Target, a DUF3718 domain-containing protein from Pseudoalteromonas: MKVLSFMFVLFLCFNADASGTVKTKIKSLWVNDLGADVVYLEPETPFQSVCNSNGSKYFIIHLDRKNMSEVYSMALAAYMSDMEVNVGGKNECSGTNEVLRYMYLKR

Starting nanobody, numbered sequentially rather than by an antibody scheme: EVKLVESGGGLVQPGGSLRLSCAASGSISSFLPVGWYRQTPGKQRDLVADILINDDTGYGDSVKGRFTISRDNTKNTVYLQMNSLKPEDTAVYYCYGIDDDNNQYWGQGTQVTVSS

This is the structural model for those sequences.
């Protein structure tokens, strides 16, 4: 059994975790017509991000970037099949939310 | 359990070069990212560079064009070639990796000091 480093942070409020990484089921996906071609991906599992000291709510998928429409398709499939995904960010912020860099599914 | 051990830090003059190595005690071929963060006292760790399981690389803006990350999966080793070093690159450099269960692995760090 292996646990994330955060479980051994006793009396320490240090940010040892990499920004914008989580293994999670997807809680919600949403889009709107109010700007850039983006999808908001809400993980069920809280994650740490440099974009918000209180934790970010979303990963941002920029659909106009290379391969990101494929990532959106992967996210929808994972949502519908109730699968966990590994999601990682670019250490780049869109407001208080982390810009998505990769999504990885593995049984 | 994979353990990460950094080496190659030291004192170097501005404009100089340094190559960091990160030796893993086990396979890193399935790590989703593996790479380097750096930290100055009193600040959060900043992403320097990483390489994804598919070999795509990412760099922090302040090091793009000067640093090159690479790995050798047969040796379970990650490298950071640092060229054109500046005083602001002074920090403790930490090797890190994240496996497909989202477990994070960190080395203990190696000091890099850029000073004339």
């Amino acid at each position: 059994m292996k646990v994330l480093s955060f479980m051994f942070v006793l009396f320490l409020c240090f940010n040892a975790d990499a920004s914008g990484t989580v293994k999670t089921k997807i809680k919600s996906l949403w889009v709107n017509d109010l700007g850039a071609d983006v999808v908001y991906l809400e993980p069920e599992t809280p994650f740490q991000s440099v974009c918000n000291s209180n934790g970010s709510k979303y990963f941002i998928i920029h659909l106009d970037r290379k391969n990101m429409s494929e990532v959106y398709s992967m996210a929808l499939a994972a949502y519908m099949s109730d699968m966990e995904v590994n999601v990682g960010g670019k250490n780049e912020c869109s407001g208080t939310n982390e810009v998505l860099r990769y999504m990885y599914l593995k049984r | 359990e994979v353990k990460l051990v950094e080496s190659g830090g030291g004192l170097v003059q501005p404009g100089g070069s340094l190559r960091l190595s990160c030796a893993a005690s086990g396979s890193i071929s399935s790590f989703l990212p593996v790479g380097w963060y750096r930290q100055t006292p009193g600040k959060q760790r900043d992403l320097v560079a990483d390489i994804l399981i598919n070999d795509d690389t990412g760099y922090g803006d302040s090091v793009k064009g000067r640093f090159t990350i690479s790995r050798d999966n047969t040796k379970n080793t990650v490298y950071l070639q640092m060229n054109s070093l500046k005083p602001e690159d002074t920090a403790v450099y930490y090797c890190y990796g994240i496996d497909d269960d989202n477990n994070q692995y960190w080395g203990q760090g190696t000091q890099v000091t850029v000073s004339s």

The site comprised target strands carrying Thr21 to Lys23, Asn86 and Arg101 to Tyr104, plus neighboring loops. The nanobody's CDR1 and CDR2 lay against target Arg101, Tyr102 and Tyr104, while CDR3 reached Thr21, Lys23 and Lys106. Framework aromatics covered target Ala18. All structures here were modeled, so every binding effect is a prediction rather than a measurement. All mutations were in the nanobody, each made on the current lead, initially the starting sequence.

## Mutant 1

Proline 33, which rested on target Tyr102, was changed to arginine, and asparagine 102, against target Val22 and Lys23, to tyrosine. Predicted binding was reduced. No reliable pose emerged, so neither mutation could be blamed individually.

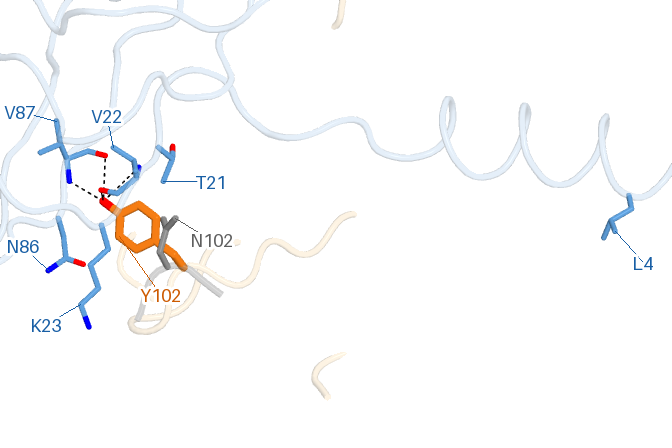
Asparagine 102 to tyrosine near target Val22 and Lys23, with the old side chain gray, the new one orange and target residues blue. These views use one predicted model apiece and draw its polar contacts as dashes; the description keeps to bonds found in a majority of the models.

## Mutant 2

This mutant combined tyrosine 96 to lysine with asparagine 102 to serine. The old residues had touched target Ala18 and Val22/Lys23, respectively. It was a poorer predicted binder, with no dependable pose. Losing the aromatic cover over Ala18 may have contributed.

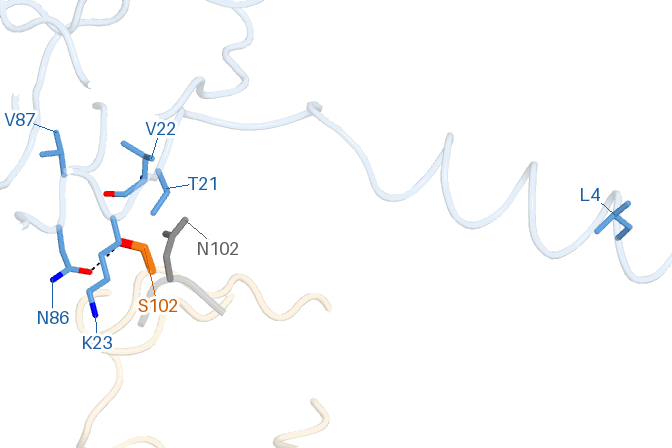
Asparagine 102 to serine beside target Thr21, Val22 and Lys23.

## Mutant 3

Leucine 32, nestled against target Asn86, Tyr102 and Tyr104, became phenylalanine. This alone was predicted to diminish binding. The pose was uncertain, but a rigid ring may have fitted that space less well than leucine.

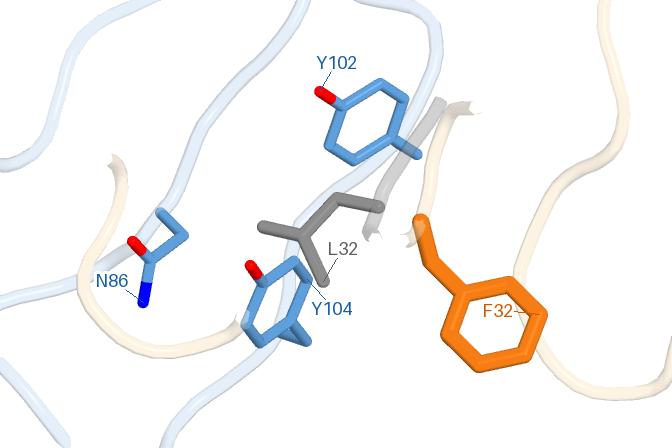
Leucine 32 to phenylalanine among target Asn86, Tyr102 and Tyr104.

## Mutant 4

Aspartate 99 to asparagine was paired with asparagine 103 to tyrosine. The former had only grazed target Asn86, and the latter had no lasting contact. Predicted binding was essentially unchanged, and the lead stayed. The replacements were just as uninvolved, which probably explained the tolerance.

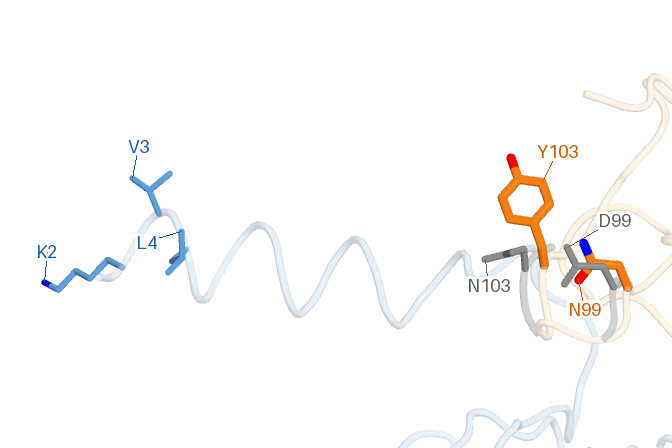
Aspartate 99 to asparagine and asparagine 103 to tyrosine, with target Lys2, Val3 and Leu4.

## Mutant 5

Threonine 57, at the fringe of target Arg101, became asparagine, alongside asparagine 102 to serine next to target Val22 and Lys23. The pair was predicted to be harmful and gave no trustworthy pose. Ser102 had now appeared in two poorer mutants, suggesting too small a side chain, though it was never tested alone.

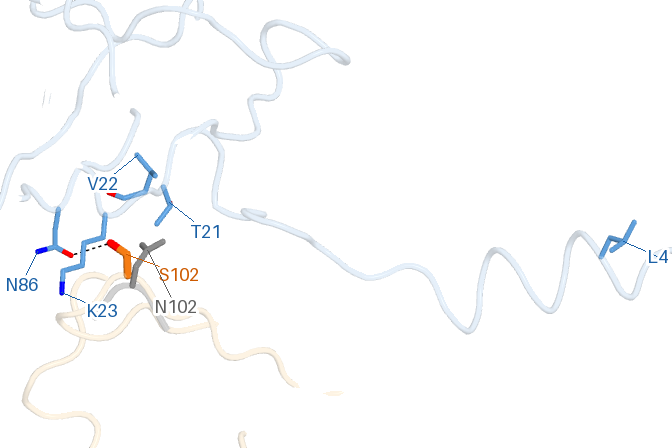
Asparagine 102 to serine near target Val22, Lys23 and Asn86.

## Mutant 6

Leucine 32 to alanine trimmed the side chain lying on target Asn86, Tyr102 and Tyr104, while aspartate 99 to glutamate lengthened one that brushed Asn86. Predicted binding was reduced, without a clear pose. Lost hydrophobic packing at 32 was a plausible cause.

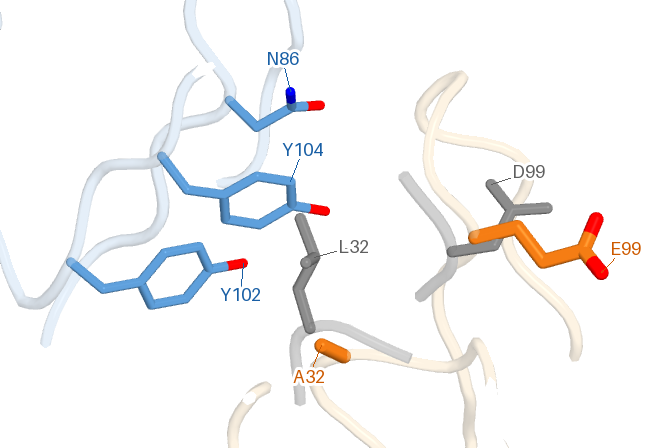
Leucine 32 to alanine and aspartate 99 to glutamate, by target Asn86, Tyr102 and Tyr104.

## Mutant 7

Glycine 58, scarcely touching target Arg101, became leucine, and asparagine 102, on target Val22 and Lys23, became tyrosine. Together they were predicted to boost binding, and this became the current lead.

The pose shifted. Leu58 lay against target Lys90 and Arg101, whose long aliphatic stems suit a hydrophobic partner. Nanobody Tyr102 spread across target Thr21, Val22, Lys23, Asn86, Val87 and Tyr102, hydrogen bonding to that tyrosine and the Val87 and Gly88 backbone. Nanobody Asp56 and Asp101 gained salt bridges to target Arg101 and Lys106, respectively, while Leu32 and Asp100 let go of target Asn86, and Asp100 of Lys23. Both mutations plausibly contributed, although Tyr102 had not sufficed in mutant 1.

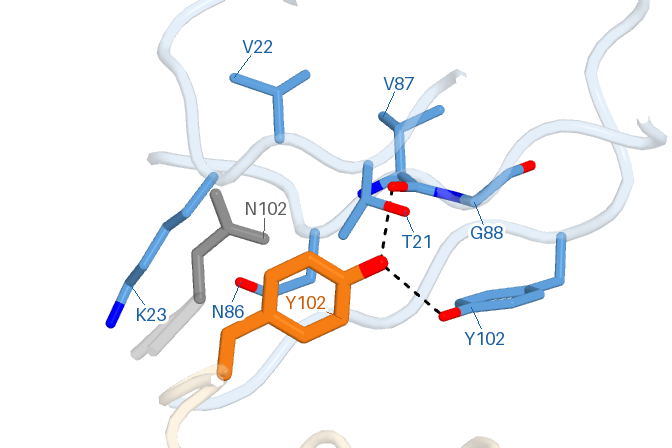
Asparagine 102 to tyrosine amid target Thr21 to Lys23, Asn86 to Gly88 and Tyr102.

## Mutant 8

Leucine 58, lying on target Lys90 and Arg101, was changed to tyrosine. The result was a poorer predicted binder. The ring kept Arg101 but traded Lys90 for Asn91, and nanobody Tyr102 and Trp106 lost packing on target Val87 and Asp17, respectively. Leucine's shape apparently suited this spot better.

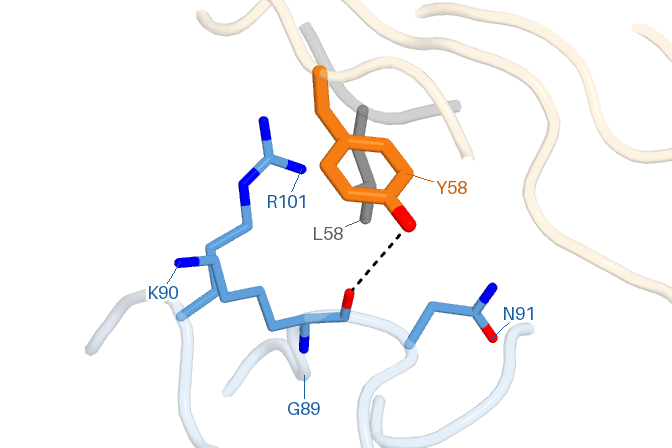
Leucine 58 to tyrosine beside target Lys90, Asn91 and Arg101.

## Mutant 9

Proline 33 to glutamine came with threonine 57 to glutamate. In the current lead, the old residues only skimmed target Tyr102 and Arg101, respectively. Predicted binding was improved, and both were carried forward.

Gln33 hydrogen bonded to target Tyr102, which proline's side chain cannot do, while Glu57 stayed peripheral. Nanobody Gln104 gained packing on target Asp17 and a hydrogen bond to Thr21. The new polar contacts were the likelier explanation, though neither mutation was isolated. The Val87 and Asp17 packing lost in mutant 8 disappeared here too, so it was probably not decisive.

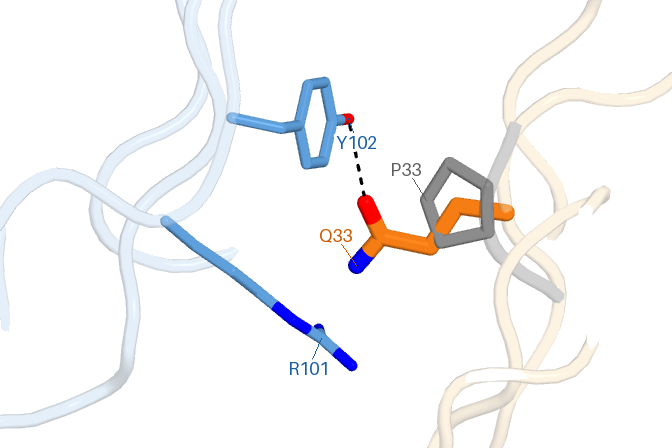
Proline 33 to glutamine near target Arg101 and Tyr102.

## Mutant 10

Leucine 32, now resting only on target Tyr104, became glycine, and leucine 52, on target Arg101 and Tyr102, became phenylalanine. Predicted binding was sharply reduced, and no convincing pose remained. Stripping one hydrophobic contact while crowding another could have accounted for it.

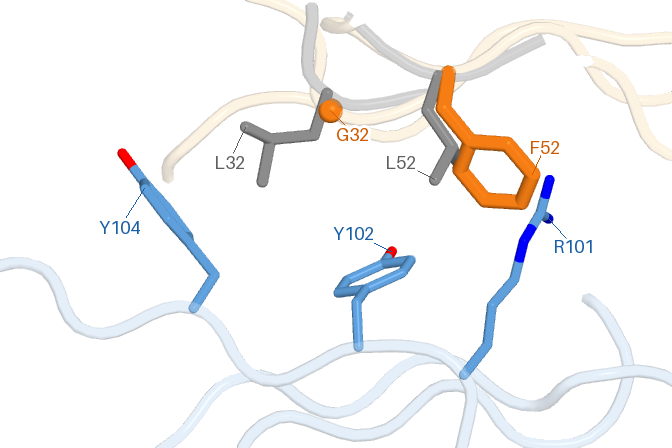
Leucine 52 to phenylalanine and leucine 32 to glycine, overlaid on the earlier pose by target Arg101, Tyr102 and Tyr104.

## Mutant 11

Aspartate 101, with a backbone hydrogen bond to target Lys23 and a salt bridge to Lys106, became glutamate. This was predicted to be harmless but offered no gain, and was not kept. Both interactions survived, presumably because a flexible lysine could accommodate the longer acid.

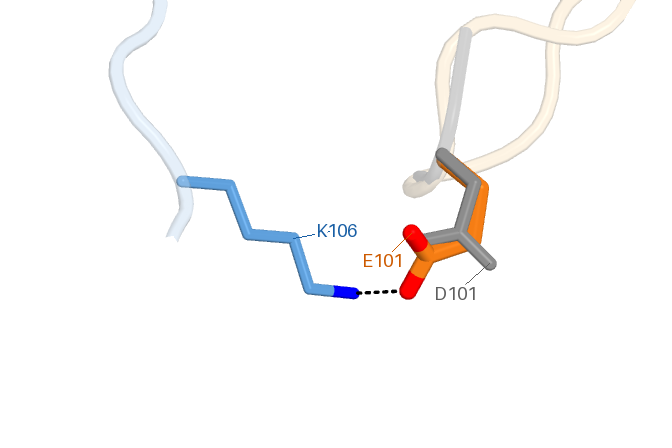
Aspartate 101 to glutamate next to target Lys106.

## Mutant 12

Leucine 52 to phenylalanine and leucine 58 to tyrosine replaced residues that both leaned on target Arg101, as well as on Tyr102 and Lys90, respectively. This was a much poorer predicted binder, lacking a credible pose. The drop exceeded that from Tyr58 alone on an earlier lead, hinting that Phe52 added strain.

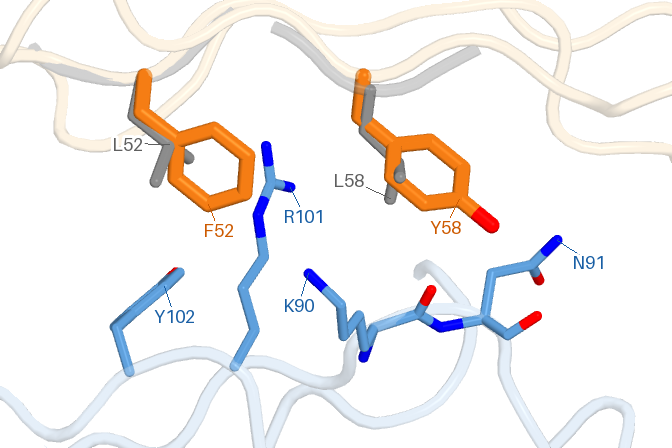
Leucine 58 to tyrosine and leucine 52 to phenylalanine, overlaid on the earlier pose by target Lys90, Arg101 and Tyr102.

## Mutant 13

Aspartate 50, salt bridged to target Arg101, was changed to glutamate. This was predicted to diminish binding greatly. The salt bridge persisted, and only the hydrogen bond from nanobody Gln104 to target Thr21 vanished, so the contacts did not explain so large an effect. Perhaps the extra methylene strained the fit around Arg101.

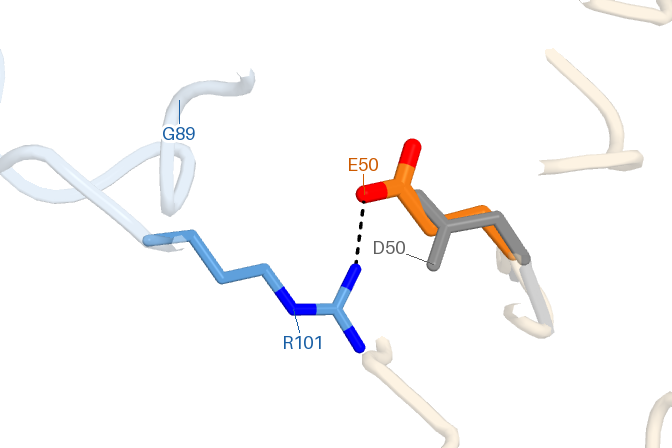
Aspartate 50 to glutamate near target Gly89 and Arg101.

## Mutant 14

Leucine 52, on target Arg101 and Tyr102, became valine, and nanobody tyrosine 102 became arginine. That tyrosine had packed broadly around target Thr21 to Lys23 and hydrogen bonded to Val87 and Tyr102. The combination was predicted to be very harmful, and the pose was unresolved. Valine may have fallen short, or arginine may have been unwelcome beside target Lys23.

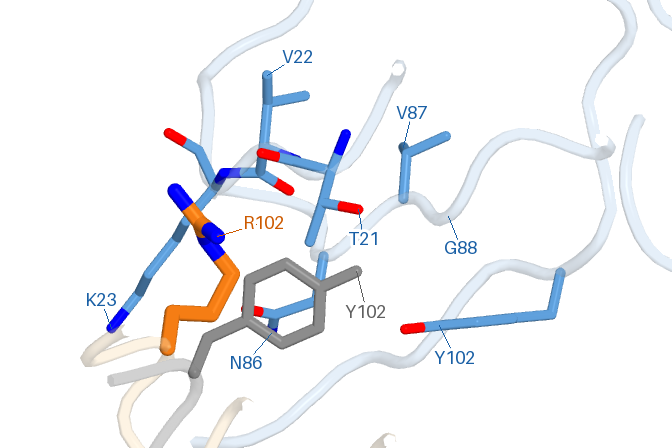
Tyrosine 102 to arginine among target Thr21 to Lys23, Asn86 to Gly88 and Tyr102.

## Mutant 15

Leucine 58 to asparagine altered the contact with target Lys90 and Arg101, and isoleucine 98 to leucine the one with target Thr21. Predicted binding was strongly reduced, with no reliable pose. A short polar residue at 58 probably packed poorly, though the changed branching at 98 could also have mattered.

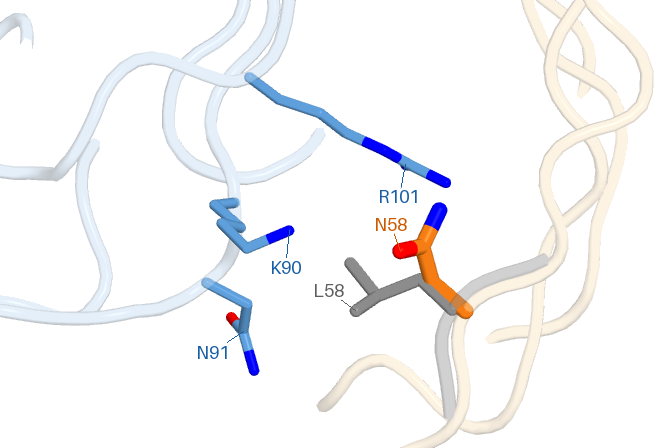
Leucine 58 to asparagine, overlaid on the earlier pose by target Lys90, Asn91 and Arg101.

## Mutant 16

Glutamine 33, hydrogen bonded to target Tyr102, became arginine. The mutation was predicted to be helpful and entered the lead.

Arg33 kept that bond and also reached target Thr21. Its length and hydrogen bond donors apparently outweighed the nearby positive charge of target Arg101 and the loss of bonds from nanobody Tyr37 to target Ser19 and Gln104 to Thr21. Mutant 1 had also carried Arg33 and Tyr102, but without Glu57 or Leu58, so the benefit seemed to depend on context.

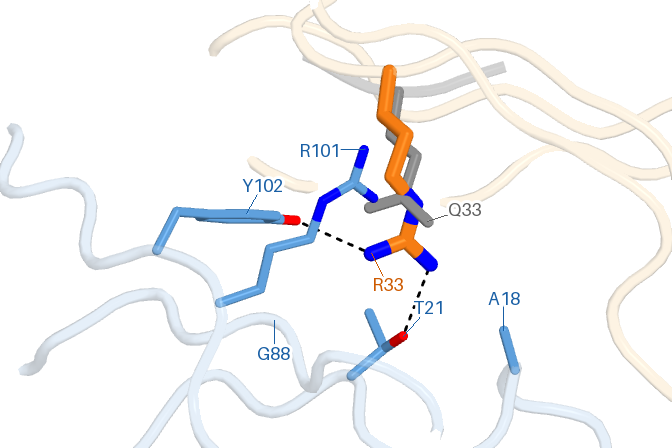
Glutamine 33 to arginine near target Thr21, Arg101 and Tyr102.

## Mutant 17

Arginine 33, bonded to target Thr21 and Tyr102, became methionine, and aspartate 100 became arginine. The aspartate had formed a salt bridge with target Lys106 and used its backbone to hydrogen bond to Tyr104 and Lys106. This mutant was a far poorer predicted binder. Met33 made no persistent contact, and Arg100 retained only the bond to Tyr104. Losing polar bonds and reversing a charge beside a lysine probably both hurt.

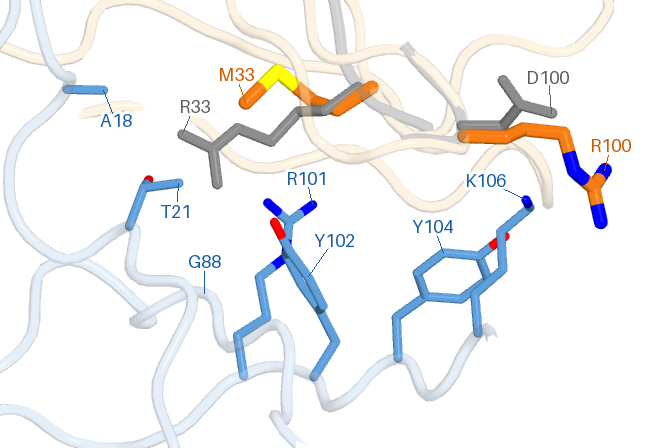
Arginine 33 to methionine and aspartate 100 to arginine, with target Thr21, Tyr102, Tyr104 and Lys106.

## What the predictions favored

Mutant 16 was the best overall, carrying Arg33, Glu57, Leu58 and Tyr102. It was a far better predicted binder than the start, although its modeled interface was only moderately certain.

Final nanobody: EVKLVESGGGLVQPGGSLRLSCAASGSISSFLRVGWYRQTPGKQRDLVADILINDDELYGDSVKGRFTISRDNTKNTVYLQMNSLKPEDTAVYYCYGIDDDYNQYWGQGTQVTVSS

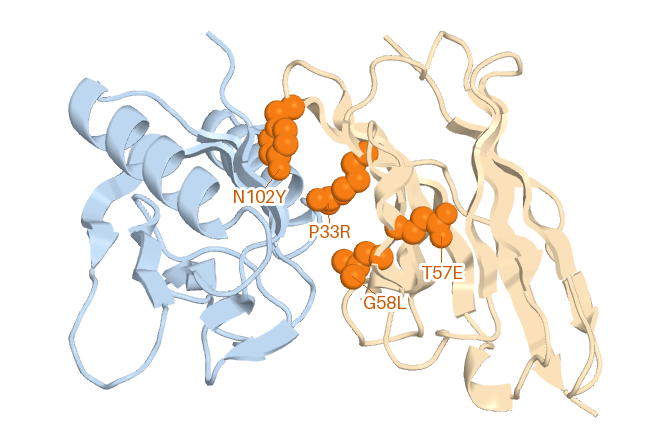
The final complex, with the target pale blue, the nanobody pale orange and side chains differing from the start as orange spheres.

The predictions favored acids facing the target's positive charges: nanobody Asp50 and Asp56 at Arg101, and Asp100 and either acid at 101 near Lys106. They favored leucines at 32, 52 and 58, against target Tyr104, Tyr102, Arg101 and Lys90. With Leu58 present, tyrosine at nanobody 102 and a long hydrogen bond donor at 33, preferably arginine, suited the surface around target Thr21 and Tyr102. Nanobody Tyr37, Tyr96 and Trp106 supplied aromatic cover for target Ala18, while positions 99 and 103 appeared peripheral.

The clearest things to avoid, each predicted to be harmful alone, were phenylalanine at 32, tyrosine at 58 and especially glutamate at 50. Paired mutations also argued, less firmly, against shrinking the leucines, enlarging Leu52, placing methionine at 33, or putting arginine at 100 or 102.